Side-chain substitutions in a nanobody designed against a DUF3567 family protein

The target was a DUF3567 family protein from Betaproteobacteria, possibly a single domain of it: MNLVYVSPQYQVVEYAGERGGFELINRQLGVGTYLRGEMADKFRRSLSDVFQEEPTEELVDEFLGNFDELMRQPAVFH

The starting binder was a 121-residue nanobody (VHH): EVQLVESGGGTVQPGGSLRLSCEVSGTIRKILVSGWDRQAPGKQRELVATINSVGIIRYADSVKGRFAISRDKDKNTVYLEMNNLKPEDTAVYYCDVLYISSDPLPARLSWGQGTQVTVSS

Predicted complex (target, then binder):
């Protein structure tokens, strides 16, 4: 379990191993989603690109905001 | 369901140019990440270029400075302009998208059928 990013609105947690992937959390609503497999791979690369541009909280939250419709499940441990 | 249709491939001489298009059709709410991969015969599929939802672009080193990815959000179309083509660029080019459909399902990842690019001497 690795906390990759946190802001007032969002949290991103990376999990290693066979069932590894990313948990994306909307902290304001207490809901999230889990990305795995090739989707997690594409998300990882895309998030890395955002961080390489010396991101502001505003930029990262804008990026994560495009995933809002996916964050529909109560936040849970994996 | 969403369909991806690649077009614009063909045969060109070294130094030539092509513009690939990928039209994304169907009930789609939002494209999260889009890009192009390629696969030459007997080789593994490799990343060519990506563009994400905030407009940040990544290129493979082998194509940087020669290829340009762009996207038209109004048409849900992703483009790859390829300039100064080399024989090493010969491959099937695949458009891919990570997207949210109109269904309340998790994110989806789709690829097209591919378009052939051949650079022959």
């Amino acid at each position: 379990m690795n906390l990759v990013y946190v802001s007032p609105q969002y949290q991103v947690v990376e999990y290693a191993g066979e069932r590894g992937g990313f948990e994306l959390i909307n902290r304001q609503l207490g809901v999230g989603t889990y990305l795995r497999g090739e989707m997690a791979d594409k998300f990882r690369r895309s998030l890395s690109d955002v961080f390489q541009e010396e991101p502001t909280e505003e930029l990262v939250d804008e990026f994560l905001g495009n995933f809002d419709e996916l964050m529909r499940q109560p936040a849970v441990f994996h | 369901e969403v369909q991806l249709v690649e077009s614009g491939g063909g045969t060109v001489q070294p130094g030539g140019s092509l513009r690939l298009s990928c039209e994304v059709s169907g009930t789609i709410r939002k494209i999260l990440v889009s890009g192009w991969d390629r696969q030459a015969p007997g080789k593994q599929r490799e990343l060519v270029a990506t563009i994400n939802s905030v407009g940040i672009i990544r290129y493979a080193d082998s194509v940087k400075g020669r290829f340009a990815i762009s996207r038209d959000k109004d048409k849900n179309t992703v483009y790859l302009e390829m300039n100064n083509l080399k024989p090493e660029d010969t491959a099937v080019y695949y458009c891919d998208v990570l997207y949210i459909s109109s269904d309340p399902l998790p994110a989806r990842l789709s690829w097209g059928q591919g378009t052939q690019v051949t650079v022959s001497s």

All structures and binding effects described here were predicted by computation, and none was measured. Residues are numbered sequentially along each chain, without an antibody numbering scheme.

The site was largely helical, running from target Glu38 to Leu70. In the starting model, the binder's CDR1 lay against target Asn66, Phe67 and Glu69, while CDR2 covered Ser46, Asp49, Val50 and a patch around Phe63. CDR3 met target Glu38, Met39, Lys42 and Leu70. Each variant made one substitution in the working design, meaning the best design up to that point, and was compared with it.

1. The first variant had glycine in place of Leu109, a CDR3 residue that rested against target Glu38, Met39 and Lys42. Predicted affinity fell, and leucine was retained. Gly109 only grazed Lys42. Binder Leu98 picked up a contact with that lysine, but this apparently did not compensate for the missing side chain.

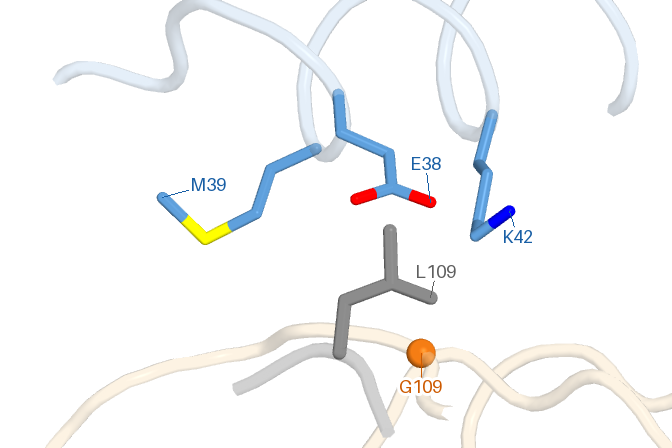
Glycine (orange) in place of Leu109 (gray), with target Glu38, Met39 and Lys42 (blue). Dashes in these pictures mark polar contacts in a single prediction; the text goes by what most predictions agree on, which may be fewer bonds.

2. Aspartate was introduced in place of Pro104, which sat in CDR3 without a consistent target contact. Predicted affinity was essentially unchanged, so proline stayed. The aspartate likewise found no partner, and added packing between binder Arg29 and target Glu69 brought no evident benefit.

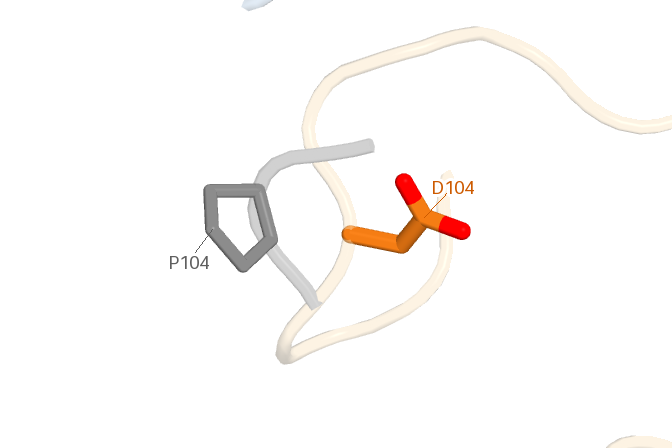
Aspartate in place of Pro104, with the earlier binder superimposed on the new pose and no target residue near enough to draw.

3. In CDR2, serine was tried in place of Thr50, which only brushed target Asp49. Predicted affinity held level, and the substitution was not adopted. Serine made the same marginal contact, suggesting that the threonine methyl group mattered little.

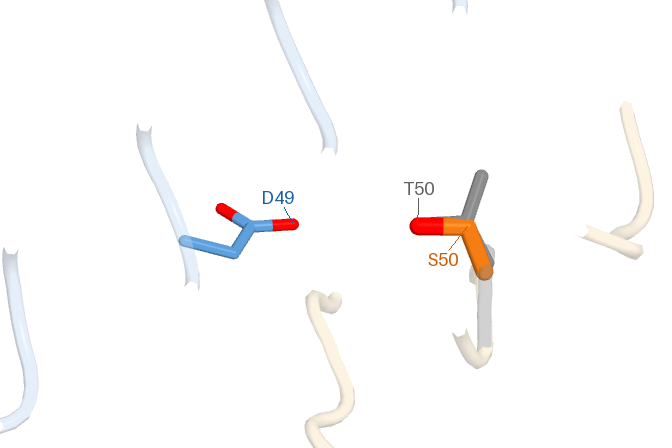
Serine in place of Thr50, beside target Asp49.

4. This variant carried tryptophan in place of Ile100, a CDR3 residue in contact with target Leu70. The result was a fall in predicted affinity, and isoleucine remained. Tryptophan reached Glu69 as well as Leu70, so the contacts alone did not explain the loss. The bulky ring may have fitted less comfortably than the compact aliphatic chain.

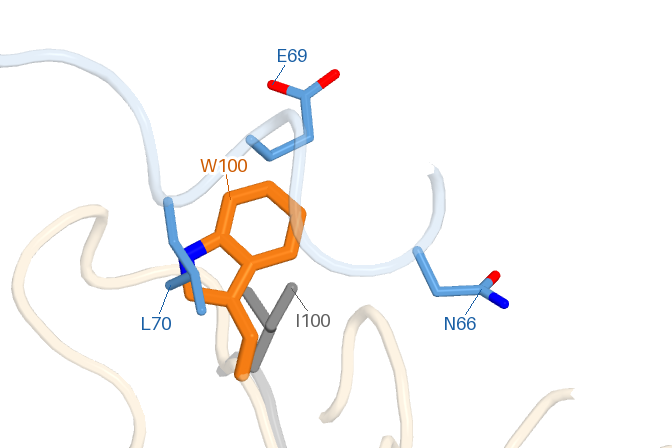
Tryptophan in place of Ile100, with target Asn66, Glu69 and Leu70.

5. Tyrosine was put in place of Ile56, which lay in CDR2 against target Asp49, Val50 and Glu53. Predicted affinity fell, leaving the working design as it was. Tyrosine kept those partners and added Leu59, but binder Val54 lost its own contact with Leu59, and binder Trp111 parted from target Glu38. The ring probably gained its reach at a neighbour's expense.

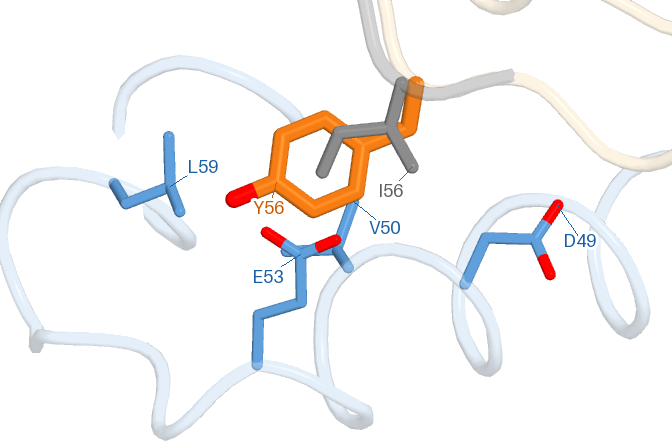
Tyrosine in place of Ile56, with target Asp49, Val50, Glu53 and Leu59.

6. The next substitution was tyrosine in place of Asn52, a CDR2 residue that hydrogen-bonded to target Ser46 and touched Phe63. Predicted affinity fell sharply, and asparagine was kept. The variant could not be placed reliably on the target. A plausible reading was that the large ring could neither fit the available space nor reproduce the short amide's hydrogen bond.

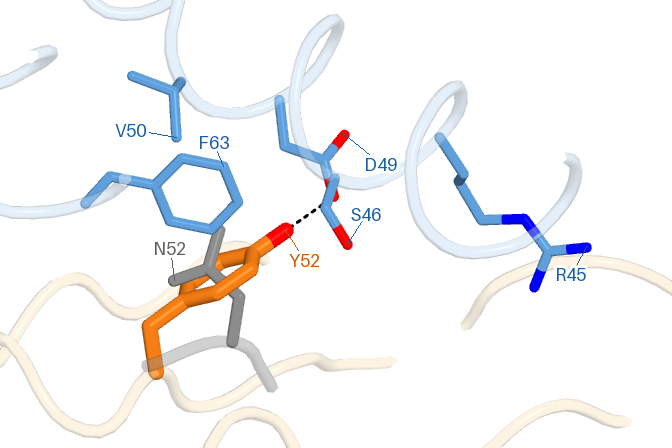
Tyrosine in place of Asn52, with target Arg45, Ser46, Asp49, Val50 and Phe63.

7. In CDR1, arginine was introduced in place of Leu32, which leaned on target Asn66 and Phe67. A large fall in predicted affinity followed, and the variant was discarded. No dependable binding arrangement emerged, possibly because a long, charged side chain was costly to bury where leucine had met an aromatic ring.

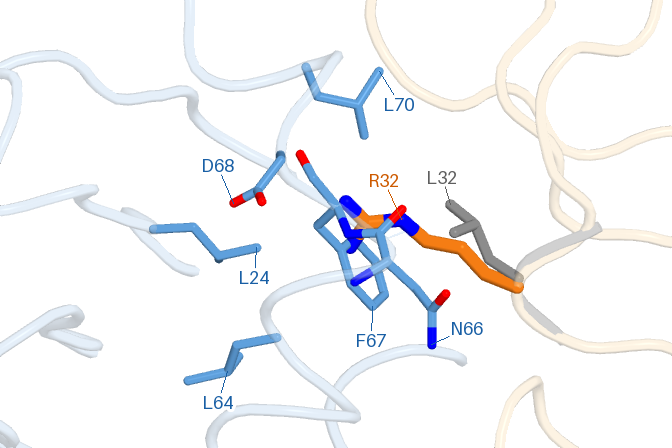
Arginine in place of Leu32, superimposed on the earlier pose near target Asn66, Phe67, Asp68 and Leu70.

8. Lysine was tried in place of Pro104, the CDR3 residue with no persistent target partner. Predicted affinity fell, and proline again stayed. Lysine made no lasting contact either, leaving the result unexplained by the interface. Since aspartate had been tolerated, the loss of proline alone was an unlikely cause.

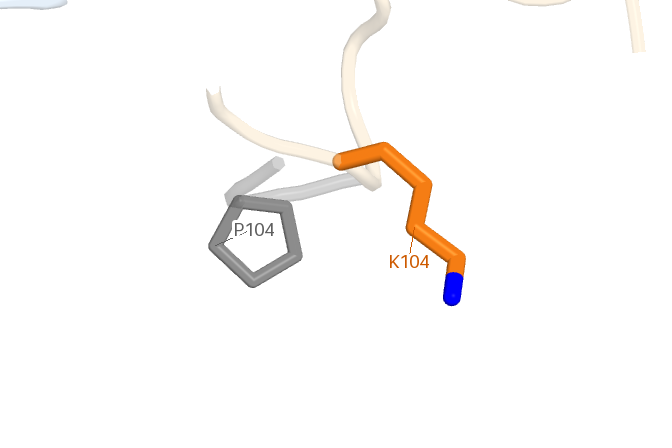
Lysine in place of Pro104, with the earlier binder superimposed on the new pose and no target residue within drawing range.

9. Phenylalanine was put in place of Leu98, which sat in CDR3 against target Met39. Predicted affinity rose, and this variant became the working design. The ring kept Met39 and extended to target Lys42 and Phe67, probably filling a hydrophobic space that leucine had only partly occupied. This apparently outweighed packing lost by binder Asn52, Asp96 and Trp111 against target Phe63, Lys42 and Glu38, respectively.

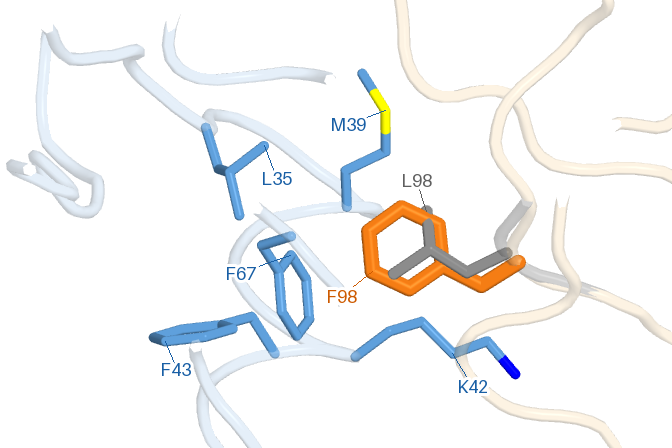
Phenylalanine in place of Leu98, with target Leu35, Met39, Lys42, Phe43 and Phe67.

10. With Phe98 carried forward, isoleucine was introduced in place of Val54, a CDR2 residue touching target Leu59, Glu62 and Phe63. There was no appreciable change in predicted affinity, and valine was retained. Isoleucine met the same residues, so the patch seemed to accept an extra carbon without rewarding it.

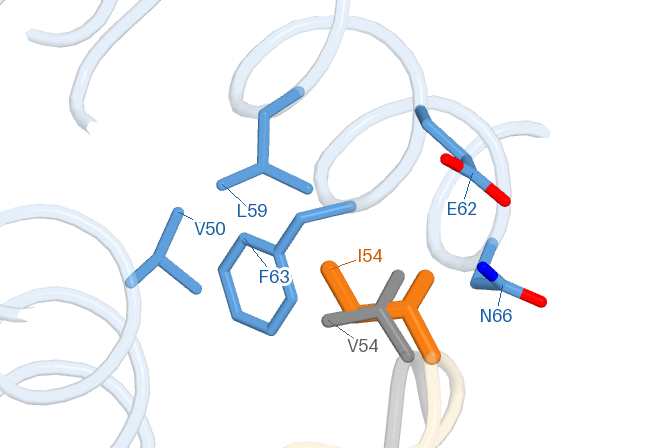
Isoleucine in place of Val54, with target Val50, Leu59, Glu62, Phe63 and Asn66.

11. Arginine in place of Leu32, the CDR1 partner of target Asn66 and Phe67, was now tested alongside Phe98. Predicted affinity again fell steeply, and leucine stayed. Once more the complex could not be modelled with confidence, strengthening the inference that this position suited a nonpolar side chain.

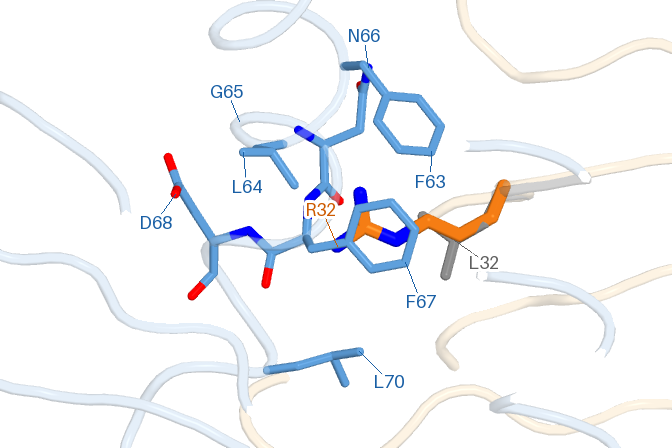
Arginine in place of Leu32 in the Phe98 design, superimposed on the earlier pose near target Phe63, Asn66, Phe67 and Leu70.

12. This variant had lysine in place of Leu109, the CDR3 residue spanning target Glu38, Met39 and Lys42. The fall in predicted affinity was large, and the substitution was rejected. Lys109 touched only Lys42, which lost its salt bridge to binder Asp96. Binder Phe98 and Leu47 also separated from target Phe67 and Arg45, respectively, although binder Pro106 gained Met39. As with glycine, leucine's packing was probably missed, and a positive charge beside Lys42 may have deepened the loss.

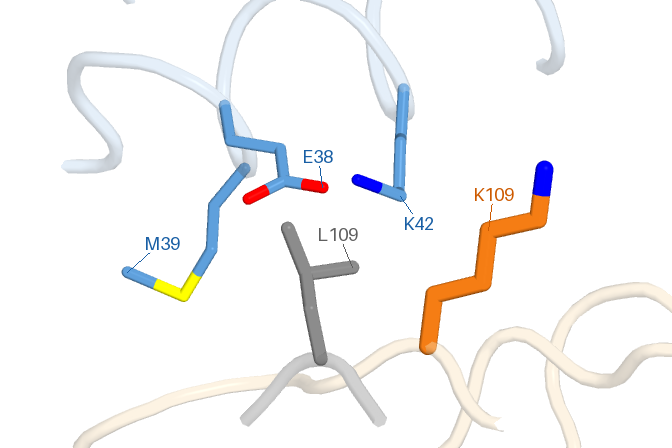
Lysine in place of Leu109, with target Glu38, Met39 and Lys42.

13. In CDR2, lysine was put in place of Ser53, which lay against target Asn66 and hydrogen-bonded to it. Predicted affinity fell, so serine remained. Lysine preserved the contact but not the bond. Binder Lys30 also moved its hydrogen bond to the Asn66 backbone and paired with target Glu69, while binder Arg58 no longer sat close to the like-charged target Arg45. The lost bonds to Asn66 probably counted for more than these compensations.

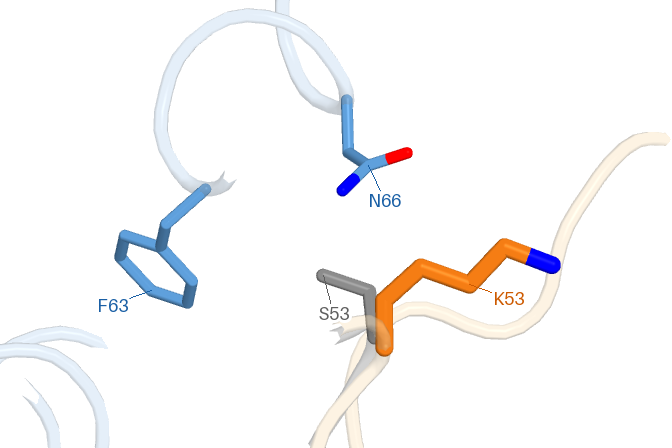
Lysine in place of Ser53, with target Phe63 and Asn66.

14. Glutamine was tried in place of Asp96, the CDR3 residue forming a salt bridge with target Lys42. Predicted affinity fell markedly, and aspartate was kept. Glutamine still hydrogen-bonded to the lysine, which suggested that a neutral, longer partner was a poor replacement for the charge pair.

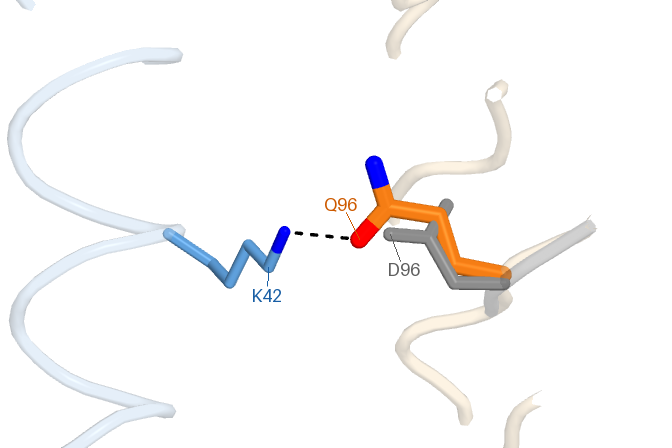
Glutamine in place of Asp96, facing target Lys42.

15. The next variant carried isoleucine in place of Val33, a CDR1 residue that scarcely reached target Ser46. A rise in predicted affinity brought Ile33 into the working design alongside Phe98. Isoleucine settled against both Lys42 and Ser46, and binder Asn52 regained its contact with target Phe63. The added carbon probably closed a small gap while preserving the branched shape.

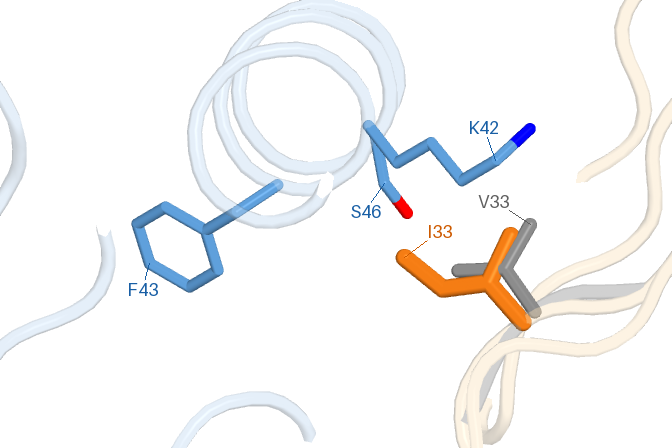
Isoleucine in place of Val33, with target Lys42, Phe43 and Ser46.

16. Valine was introduced in place of Ile56, the CDR2 neighbour of target Asp49, Val50 and Glu53. Predicted affinity stayed about the same, and isoleucine was retained. Valine preserved these contacts. Taken with the tyrosine variant, this suggested that a compact branched residue was sufficient here.

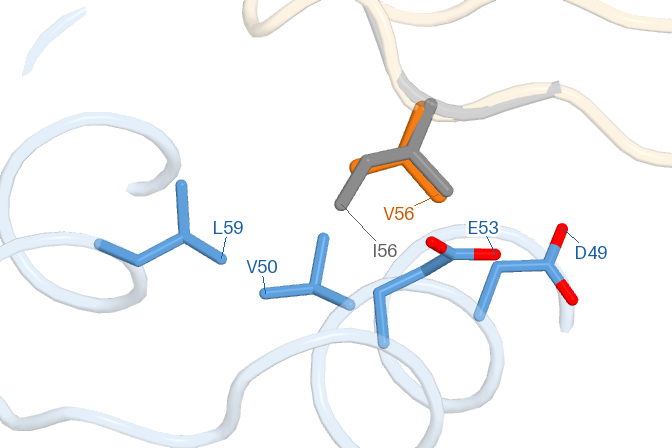
Valine in place of Ile56, with target Asp49, Val50, Glu53 and Leu59.

17. In CDR3, threonine was put in place of Pro106, which made only glancing contact with target Leu70. Predicted affinity rose, and Thr106 joined the working design. Threonine touched Leu70 just as lightly, so its contacts did not account for the gain. Release of proline's backbone constraint may have let the loop settle more favourably.

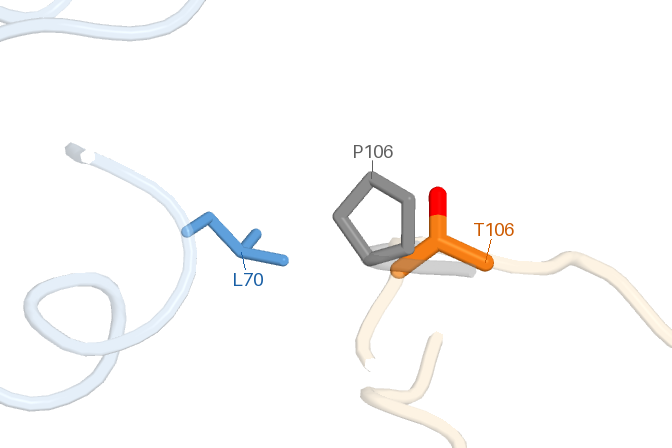
Threonine in place of Pro106, near target Leu70.

18. Methionine was tried in place of Arg29, a CDR1 residue that rested on target Glu69 and formed a salt bridge with it. Predicted affinity was little altered, and arginine stayed. Methionine maintained the packing, while binder Lys30 took over the salt bridge and traded its earlier contacts with target Asn66 for a hydrogen bond to that residue's backbone. The neighbouring lysine may thus have covered for the missing charge.

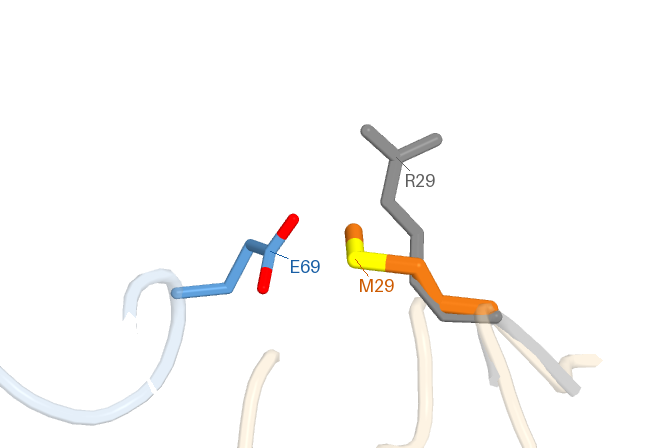
Methionine in place of Arg29, beside target Glu69.

The best design overall combined isoleucine in place of Val33, phenylalanine in place of Leu98 and threonine in place of Pro106: EVQLVESGGGTVQPGGSLRLSCEVSGTIRKILISGWDRQAPGKQRELVATINSVGIIRYADSVKGRFAISRDKDKNTVYLEMNNLKPEDTAVYYCDVFYISSDPLTARLSWGQGTQVTVSS

Its predicted affinity was far above that of the starting nanobody, and its interface was modelled with confidence. In this model, binder Phe98 also reached target Leu35, and binder Leu105 lay against target Glu69 and Arg72.

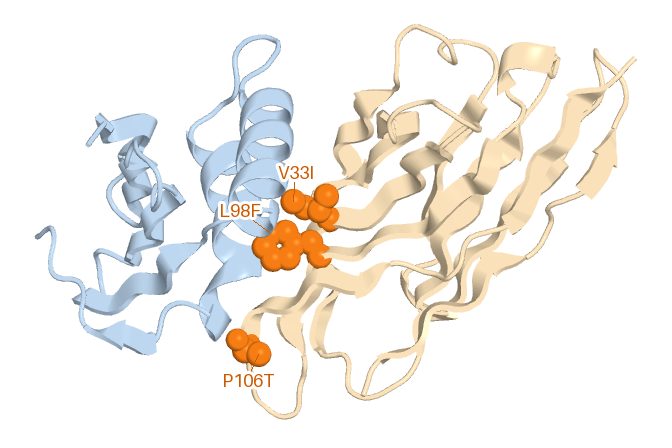
The final complex, with the target in pale blue, the binder in pale orange and the substituted side chains Ile33, Phe98 and Thr106 as orange spheres.

For this target, the predictions favoured close nonpolar packing around Met39, Lys42 and Phe67. The binder supplied it with an aromatic ring at position 98, leucines at 32 and 109, and isoleucine at 33, while a negative charge at 96 paired with target Lys42. Small polar residues were preferred at binder positions 52 and 53, where they hydrogen-bonded to target Ser46 and Asn66. Compact branched side chains served at 54, 56 and 100, and threonine was favoured over proline at 106 for reasons that remained uncertain.

The predictions disfavoured large rings at binder positions 52, 56 and 100, and long, positively charged residues at 32, 53, 104 and 109. They also went against removing the side chain at 109 or neutralising 96. Added bulk raised predicted affinity only at 33 and 98, where it extended hydrophobic packing onto target Lys42 and left that residue's salt bridge intact.